# A helical minibinder against a *Ruminococcus* leucine-rich repeat protein

Target sequence: MGHRAFENCSALETITIPNSVTSILESAFDGCKNLTIMGYKNSVAENYAKENEINFIELIKKIITGDADENEIVDINDVTYLQRHIAGNKNTDELPLIDESNKDVFESVDLNKDGKLDVQDVTLLQQLIAGNKE

Starting binder sequence: SLRKKRKARKILKEQLNHARKIPGEDYHEVVLETNKLFLKSFLDDPEEVEEMFKEFKKEVEKIKEELKQ

Folding the sequences together gives this model.
């Protein structure tokens, strides 16, 4: 009978485990025989799924041209994010707002393809947004 | 064209809304530089570019002063 957390959860088919989860108790999904875990590559979720022979589906962030803040929407918030990055603002971890070592993200905002993120990319992003609104 | 002017004013208004909420002289200077380039590239009439940017810069300077208080 007993069923706490996800014990005896045969009806649970999928669960998304975000990167903010840093640990999963070994018995968290015991008895979930139909479960698929959705999470990011090299995450705690992927490790748990592989260690426990649970199906794992990798979530892939969609790379969209101009999506500077990586929320999958291209709008004026992306212009501000890029402006702040160029100005040298940092996130709460004191890291750059845009990880220029991530080639997919970098190329999505290097709109003039000159190999650097600067004011010209902001101008092109603003043009893109202005054209998309019609 | 009148349509381009309306689109440009909307973008500038949204930029001002963000500038009011986010302090930092370096950020505000990038805002000024990028929007000047945007207006030059987006609008056809140089006089409109200069007029719109002059108005925009005035508003950004006002925001910078308000954030000091």
């Amino acid at each position: 009978m007993g069923h706490r957390a996800f014990e005896n959860c045969s009806a649970l088919e999928t669960i998304t485990i975000p990167n903010s989860v840093t640990s999963i108790l070994e018995s968290a999904f015991d008895g979930c025989k139909n479960l698929t875990i959705m999470g990011y590559k090299n995450s705690v979720a992927e490790n748990y799924a592989k260690e426990n022979e649970i199906n794992f589906i990798e979530l892939i962030k969609k790379i969209i041209t101009g999506d500077a803040d990586e929320n999958e929407i291209v709008d004026i918030n992306d212009v501000t994010y890029l402006q702040r990055h160029i100005a040298g603002n940092k996130n709460t971890d004191e890291l750059p707002l845009i990880d220029e070592s991530n080639k997919d993200v970098f190329e999505s905002v290097d709109l003039n393809k000159d190999g650097k993120l600067d004011v010209q990319d902001v101008t092109l992003l603003q043009q893109l947004i202005a054209g998309n609104k019609e | 064209s009148l349509r381009k002017k309306r689109k440009a004013r909307k973008i500038l208004k949204e930029q001002l809304n963000h500038a009011r909420k986010i302090p930092g002289e370096d950020y505000h200077e990038v805002v000024l530089e990028t929007n000047k380039l945007f207006l030059k590239s987006f609008l056809d009439d140089p006089e409109e570019v200069e007029e719109m940017f002059k108005e925009f810069k005035k508003e950004v300077e006002k925001i910078k002063e308000e954030l000091k208080q």

The target was a leucine-rich repeat protein from *Ruminococcus*, or possibly one domain of it. The site comprised two helical stretches, Ile76 to Ala87 and Val119 to Gly131, where aliphatic side chains alternated with polar ones, notably glutamines and threonines. The 69-residue binder covered this surface with its first two helices and the loop between them. All structures and binding outcomes described here were computed, and none was measured. Each candidate was made from, and compared with, the best design up to that point, called the template.

## The Ala130 patch and the target's C-terminus

The first candidate carried Phe38Met, in the binder's second helix, and was a poorer predicted binder. Phe38 had rested against target Gln126, Gln127 and Ala130, whereas the mutant could not be placed reliably on the target. Methionine is also hydrophobic, but its flexible chain probably covered this patch less well than a flat ring.

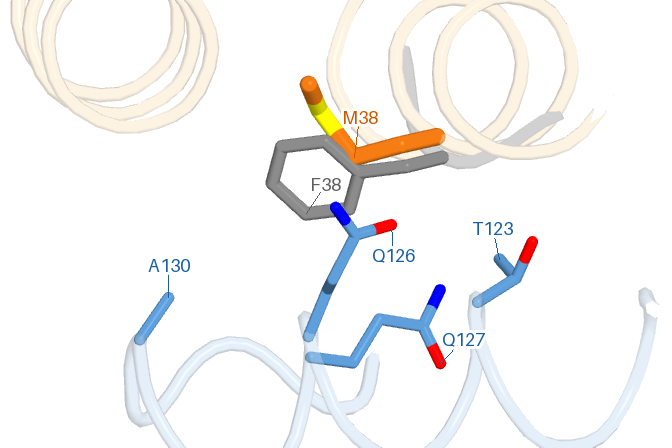
Phe38Met, with the old side chain in gray, the new one in orange, and target Thr123, Gln126, Gln127 and Ala130 in blue. Dashes in these pictures mark polar contacts in a single prediction; the text follows the consensus of the predictions, so the two can differ.

Phe38Tyr, at the same position, was also predicted to destabilize the complex. The ring was retained, yet no dependable binding mode emerged. Aromatic character alone was apparently insufficient, and the added hydroxyl may have lacked room or a hydrogen-bonding partner.

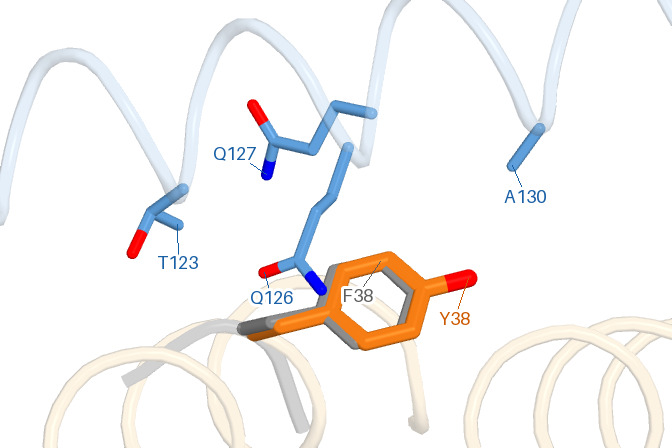
Phe38Tyr beside target Thr123, Gln126, Gln127 and Ala130.

In the first helix, Arg6Tyr gave a poorer predicted binder. Arg6 had made no lasting contact with the target, and the mutant's placement was uncertain, so the contacts did not explain the result.

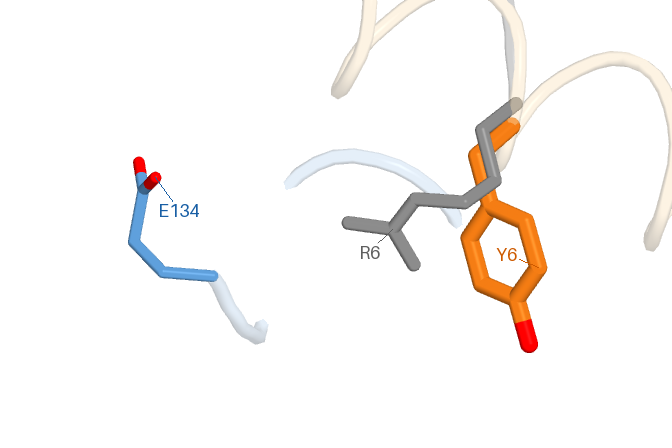
Arg6Tyr, shown with target Glu134.

## The second helix over Gln83 and the binder's N-terminus

Val31Tyr, in the second helix, was predicted to destabilize the complex severely. Val31 had only grazed target Gln83, and with tyrosine the binder had no well-defined position. Because target Gln83 was hydrogen-bonded to binder Gln15 and Thr34, a large ring here may have crowded a central polar interaction.

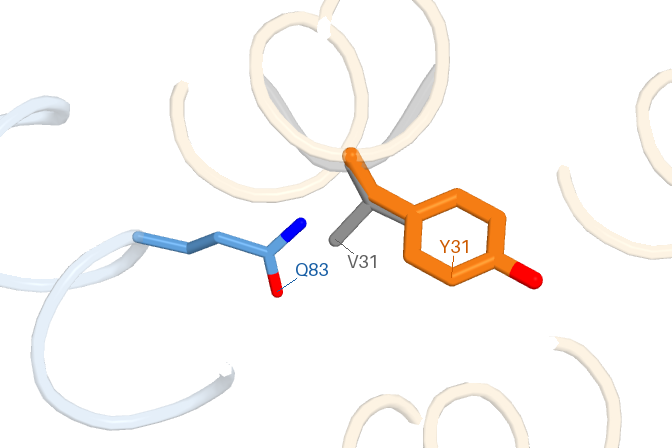
Val31Tyr next to target Gln83.

Arg3Phe, near the binder's N-terminus, was predicted to stabilize the complex and was carried into the template. Arg3 had formed a salt bridge with target Glu134, while Phe3 made no persistent target contact, which left the gain unexplained. A salt bridge to the last residue of a chain may be worth little, since such a partner is often mobile and well solvated.

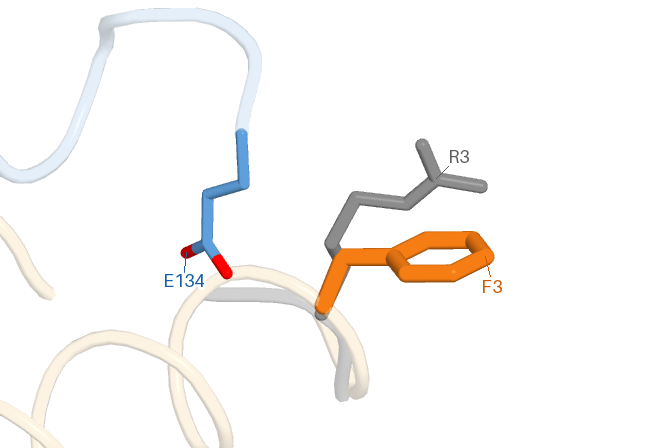
Arg3Phe, shown with target Glu134.

Val30Ile, in the second helix, produced a much poorer predicted binder. Val30 had nestled among target Gln83, Ile86 and Ala87, but no reliable arrangement was found with isoleucine. The mutation added just one methylene group, suggesting a recess with little room to spare.

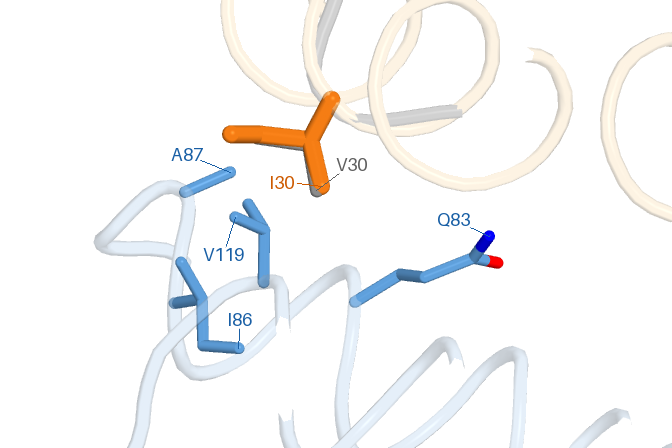
Val30Ile superimposed on the template's pose, with target Gln83, Ile86, Ala87 and Val119.

## The C-terminal end of the second helix

Ser41Asn yielded a better predicted binder, which became the template. Ser41 had hydrogen-bonded to target Gln127, whereas Asn41 only brushed target Thr123 and Gln127. Binder Leu37 also lost its contact with target Val119. A neutral amide may have suited this polar edge, but the contacts themselves did not account for the improvement.

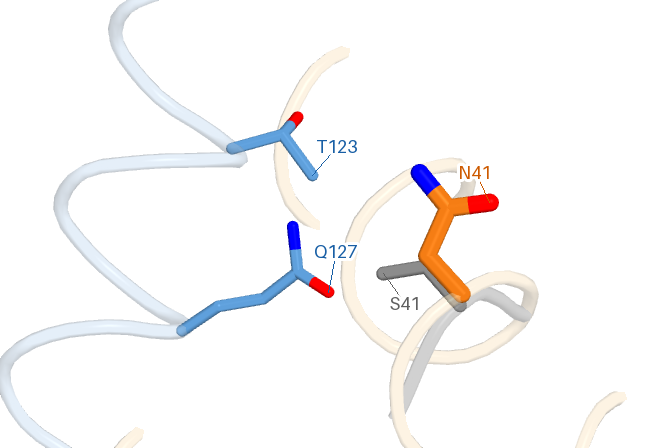
Ser41Asn near target Thr123 and Gln127.

One residue further along, Phe42Tyr left predicted binding essentially unchanged, and the template kept phenylalanine. Either ring lay against target Ala130, although in the mutant binder Lys7 lost its hydrogen bond to the backbone of that alanine. The hydroxyl appeared to be tolerated, perhaps because it could face solvent.

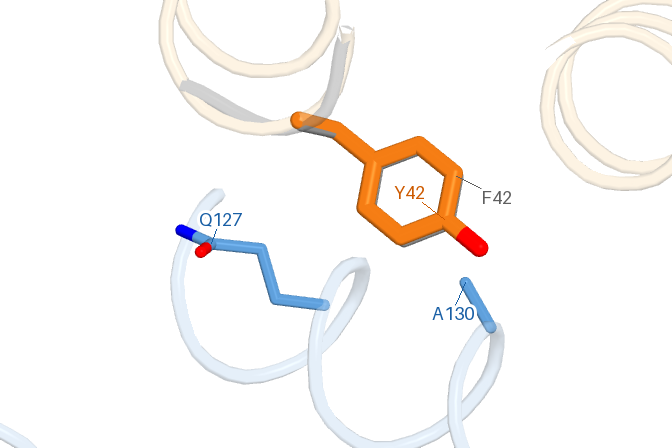
Phe42Tyr beside target Gln127 and Ala130.

## The centre of the interface

Val30Gln was predicted to destabilize the complex greatly. The fit of valine against target Gln83, Ile86 and Ala87 gave way to an uncertain binding mode. Glutamine and isoleucine differ in polarity but are both larger than valine, so limited space was the simplest reading of the two results.

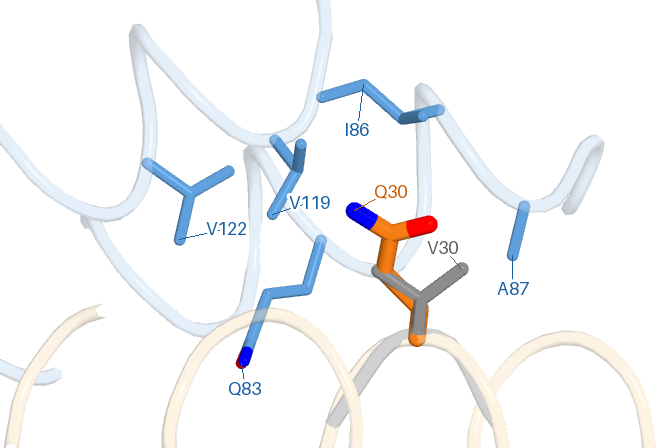
Val30Gln among target Gln83, Ile86, Ala87, Val119 and Val122.

The candidate bearing Glu33Ala, a helical turn away, was a far poorer predicted binder. Glu33 had leaned on target Val119, and the alanine variant could not be positioned with confidence. The methylene groups of glutamate may have supplied a nonpolar contact beyond the reach of alanine, though a role for the charge could not be excluded.

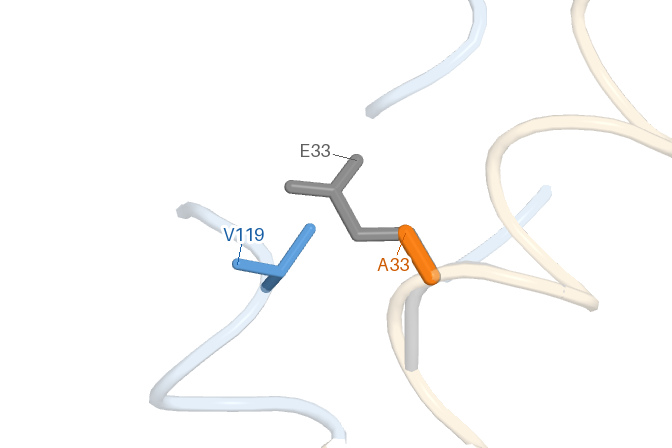
Glu33Ala superimposed on the template's pose, with target Val119.

Tyr27Ile and Val31Thr, introduced together early in the second helix, were predicted to destabilize the complex markedly. Tyr27 had spanned target Thr80, Gln83 and Arg84, with binder Val31 at the fringe of the same glutamine, and the double mutant had no trustworthy placement. Loss of the broad ring was a plausible cause, but its effect could not be separated from that of the new hydroxyl at position 31.

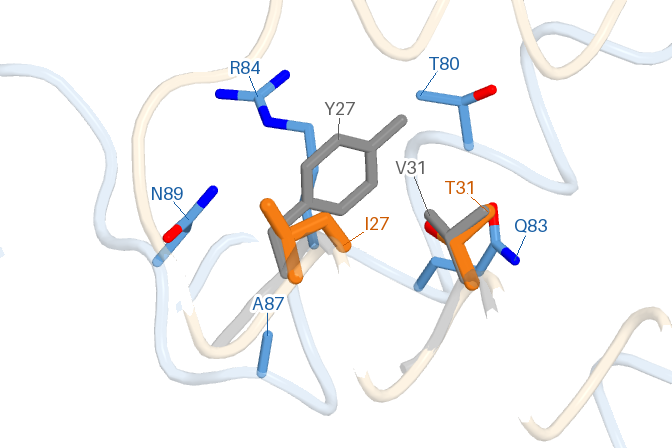
Tyr27Ile and Val31Thr with target Thr80, Gln83, Arg84, Ala87 and Asn89.

Pairing Gln15Ile in the first helix with Thr34Asn in the second gave a much poorer predicted binder. In the template, Gln15 had hydrogen-bonded to target Thr80 and Gln83. Thr34 had hydrogen-bonded to target Gln83, sat against Val119 and Val122, and made a backbone hydrogen bond with Thr123. The mutant's binding mode was unresolved. The isoleucine side chain cannot form hydrogen bonds and asparagine lacks the methyl group of threonine, so either mutation could have been responsible.

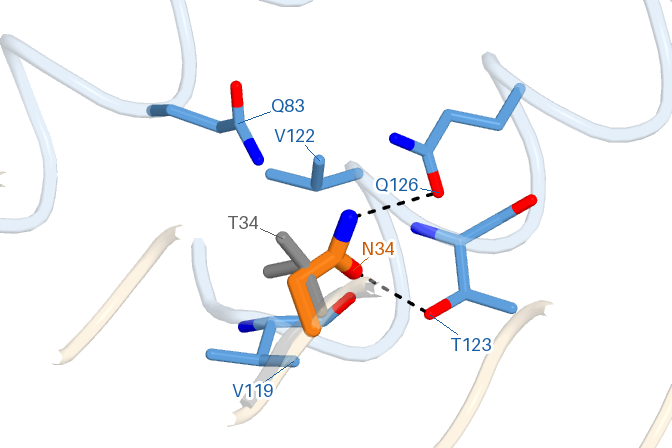
Thr34Asn with target Gln83, Val119, Val122, Thr123 and Gln126.

## The flanks near Thr123 and Ile76

Asn41Glu was predicted to destabilize the complex strongly. Asn41 had lightly touched target Thr123 and Gln127, and with glutamate the binder's position became doubtful. Since both serine and asparagine were accommodated here, the negative charge or the greater length was probably at fault.

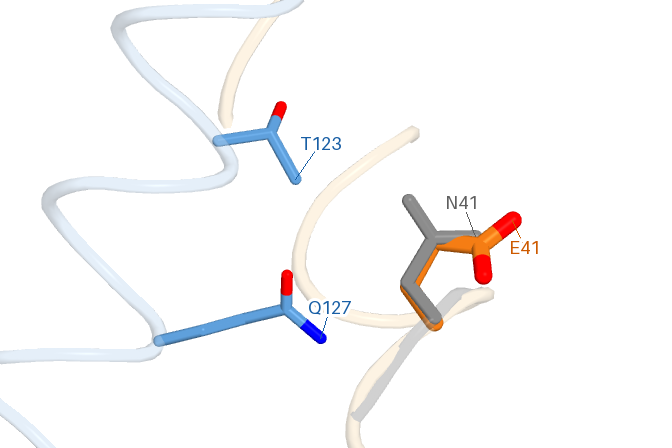
Asn41Glu near target Thr123 and Gln127.

With Ile11Ala, in the first helix, the candidate was a poorer predicted binder. Ile11 had lain against target Ile76 in the template, whereas Ala11 kept no regular contact with the target. Shortening the side chain presumably uncovered hydrophobic surface that the two isoleucines had shielded from water.

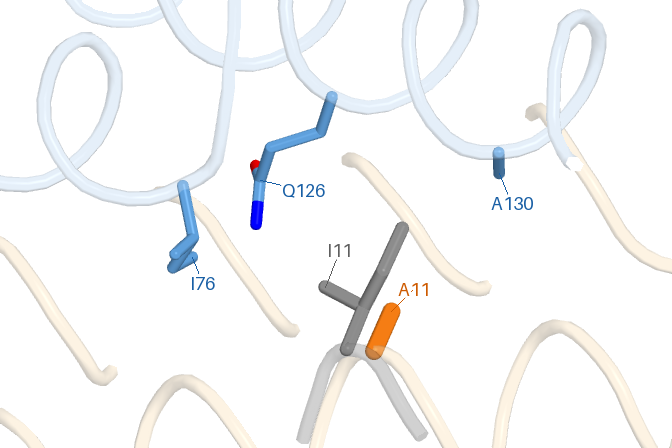
Ile11Ala with target Ile76, Gln126 and Ala130.

Leu37Asn, in the second helix, was predicted to destabilize the complex. Leu37 had rested on target Thr123, while Asn37 hydrogen-bonded to it and touched target Val119. Binder Asn41 gained packing against target Thr123 and a backbone hydrogen bond with Gln127, but binder Thr34 lost its backbone hydrogen bond with target Thr123. The new polar contacts may not have repaid the cost of stripping water from an amide where a hydrophobic side chain had been.

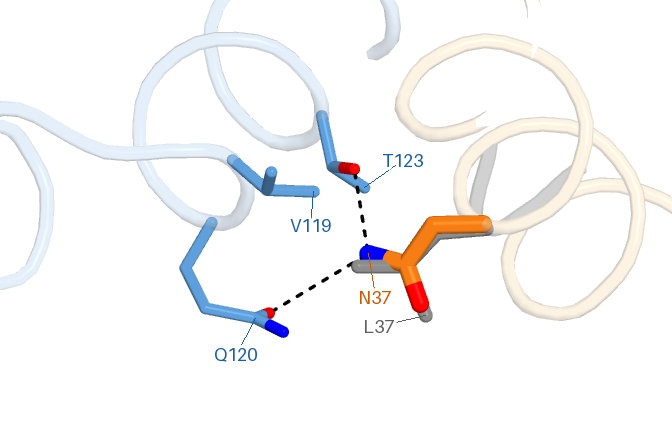
Leu37Asn beside target Val119, Gln120 and Thr123.

Leu37Lys resulted in a far poorer predicted binder. Lys37 preserved the contact with target Thr123 and also reached Val119, so touching more of the target was no guarantee of benefit. Partly burying a charge generally costs more than burying an amide, which would fit the order seen here: leucine, then asparagine, then lysine.

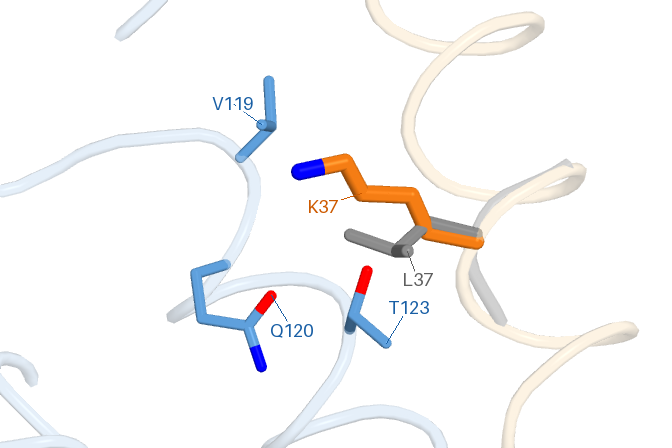
Leu37Lys beside target Val119, Gln120 and Thr123.

## Along the binding faces of both helices

Asp26Asn and Thr34Ile, both in the second helix, were together predicted to destabilize the complex severely. Asp26 had only skimmed target Ala87, whereas Thr34 had linked Gln83 on one target helix to Val119, Val122 and Thr123 on the other. No convincing arrangement emerged for the mutant. Loss of the threonine hydroxyl was a likely contributor, although position 34 was never mutated alone.

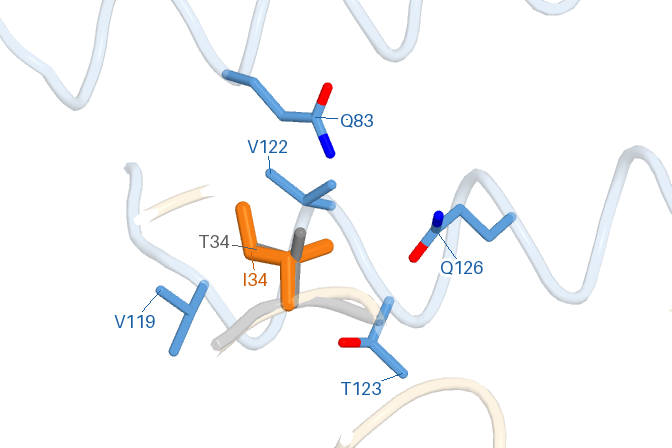
Thr34Ile superimposed on the template's pose, with target Gln83, Val119, Val122, Thr123 and Gln126.

Glu14Leu and Lys21Glu, both in the first helix, gave a better predicted binder, and the pair entered the template. Leu14 lay against target Ile76, as Glu14 had, while neither residue at position 21 engaged the target consistently. Binder Gln15 gained a hydrogen bond to target Gln126, and binder Thr34 lost its backbone hydrogen bond with target Thr123. Leucine is a more natural neighbour for isoleucine than glutamate is, but the charge reversal at position 21 could also have contributed.

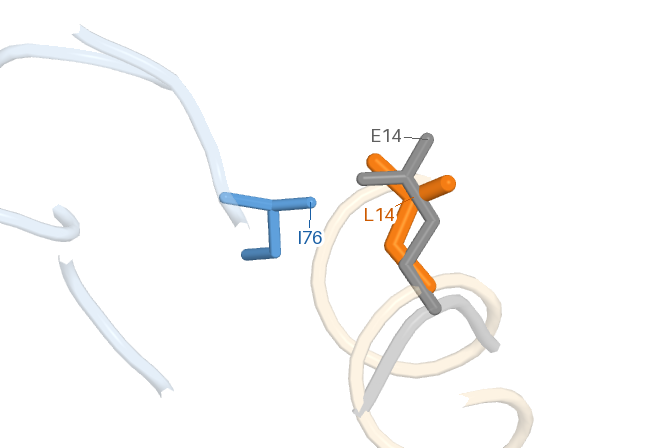
Glu14Leu next to target Ile76.

Phe38Asn, in the second helix, was predicted to destabilize the complex greatly. Phe38 had covered target Thr123, Gln126, Gln127 and Ala130, of which Asn38 reached only Thr123 and Gln126. Contacts changed in the first helix as well: binder Ile11 exchanged target Ile76 and Ile129 for Gln126, and binder Gln15 lost touch with target Ile76. Taken with the methionine and tyrosine results, this suggested that the patch preferred a large, flat and wholly nonpolar side chain.

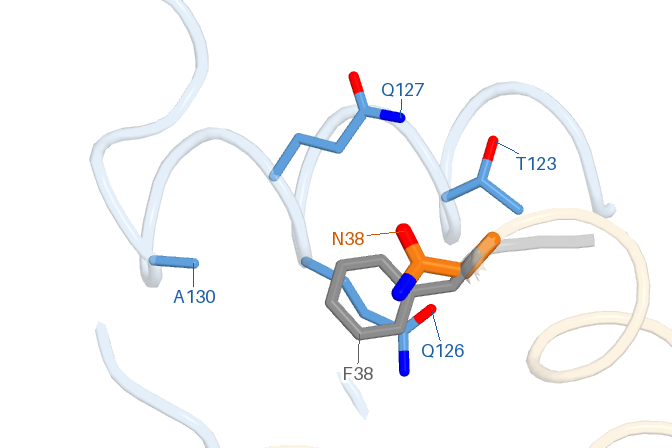
Phe38Asn beside target Thr123, Gln126, Gln127 and Ala130.

## The interface as a whole

The best design combined Arg3Phe, Glu14Leu, Lys21Glu and Ser41Asn. It was a far better predicted binder than the starting design, and its interface was modelled with confidence.

Final binder sequence: SLFKKRKARKILKLQLNHAREIPGEDYHEVVLETNKLFLKNFLDDPEEVEEMFKEFKKEVEKIKEELKQ

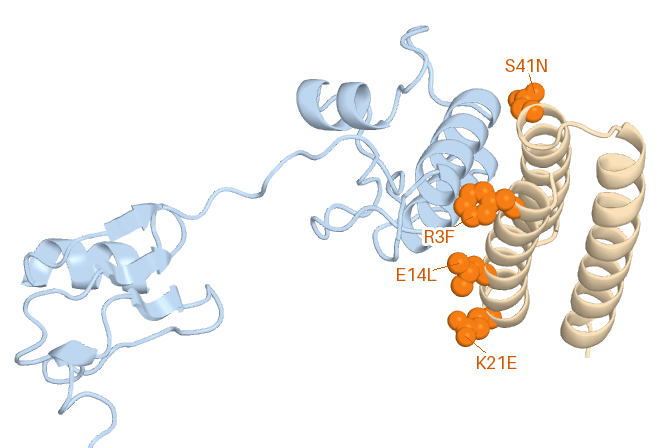
The final complex, with the target in pale blue, the binder in pale orange and the side chains that differ from the start as orange spheres.

The predictions favored a binder that bridged both target helices with a closely fitted core. On the binder's second helix, this meant phenylalanine at 38 over target Thr123 to Ala130, a compact valine at 30 against target Gln83, Ile86 and Ala87, hydrophobic leucine at 37, and glutamate rather than alanine at 33 beside target Val119. On the first helix, target Ile76 was best served by aliphatic partners, namely binder Ile11 and, less certainly, Leu14.

Polar binder residues completed the modelled interface, with Gln15 and Thr34 hydrogen-bonding to target Gln83, beside the ring of binder Tyr27. The case for keeping these three rested on paired mutations. Binder Lys7, His18 and Asn35 also formed hydrogen bonds but were never varied. At the rim, a short neutral amide was preferred at binder position 41, and either phenylalanine or tyrosine served at 42.

The predictions argued against extra bulk at binder positions 30 and 31, truncation at 11 and 33, polar groups at 37 and 38, glutamate at 41 and tyrosine at 6. They favored keeping the centre intact and making changes at the periphery, where all of the predicted gains arose.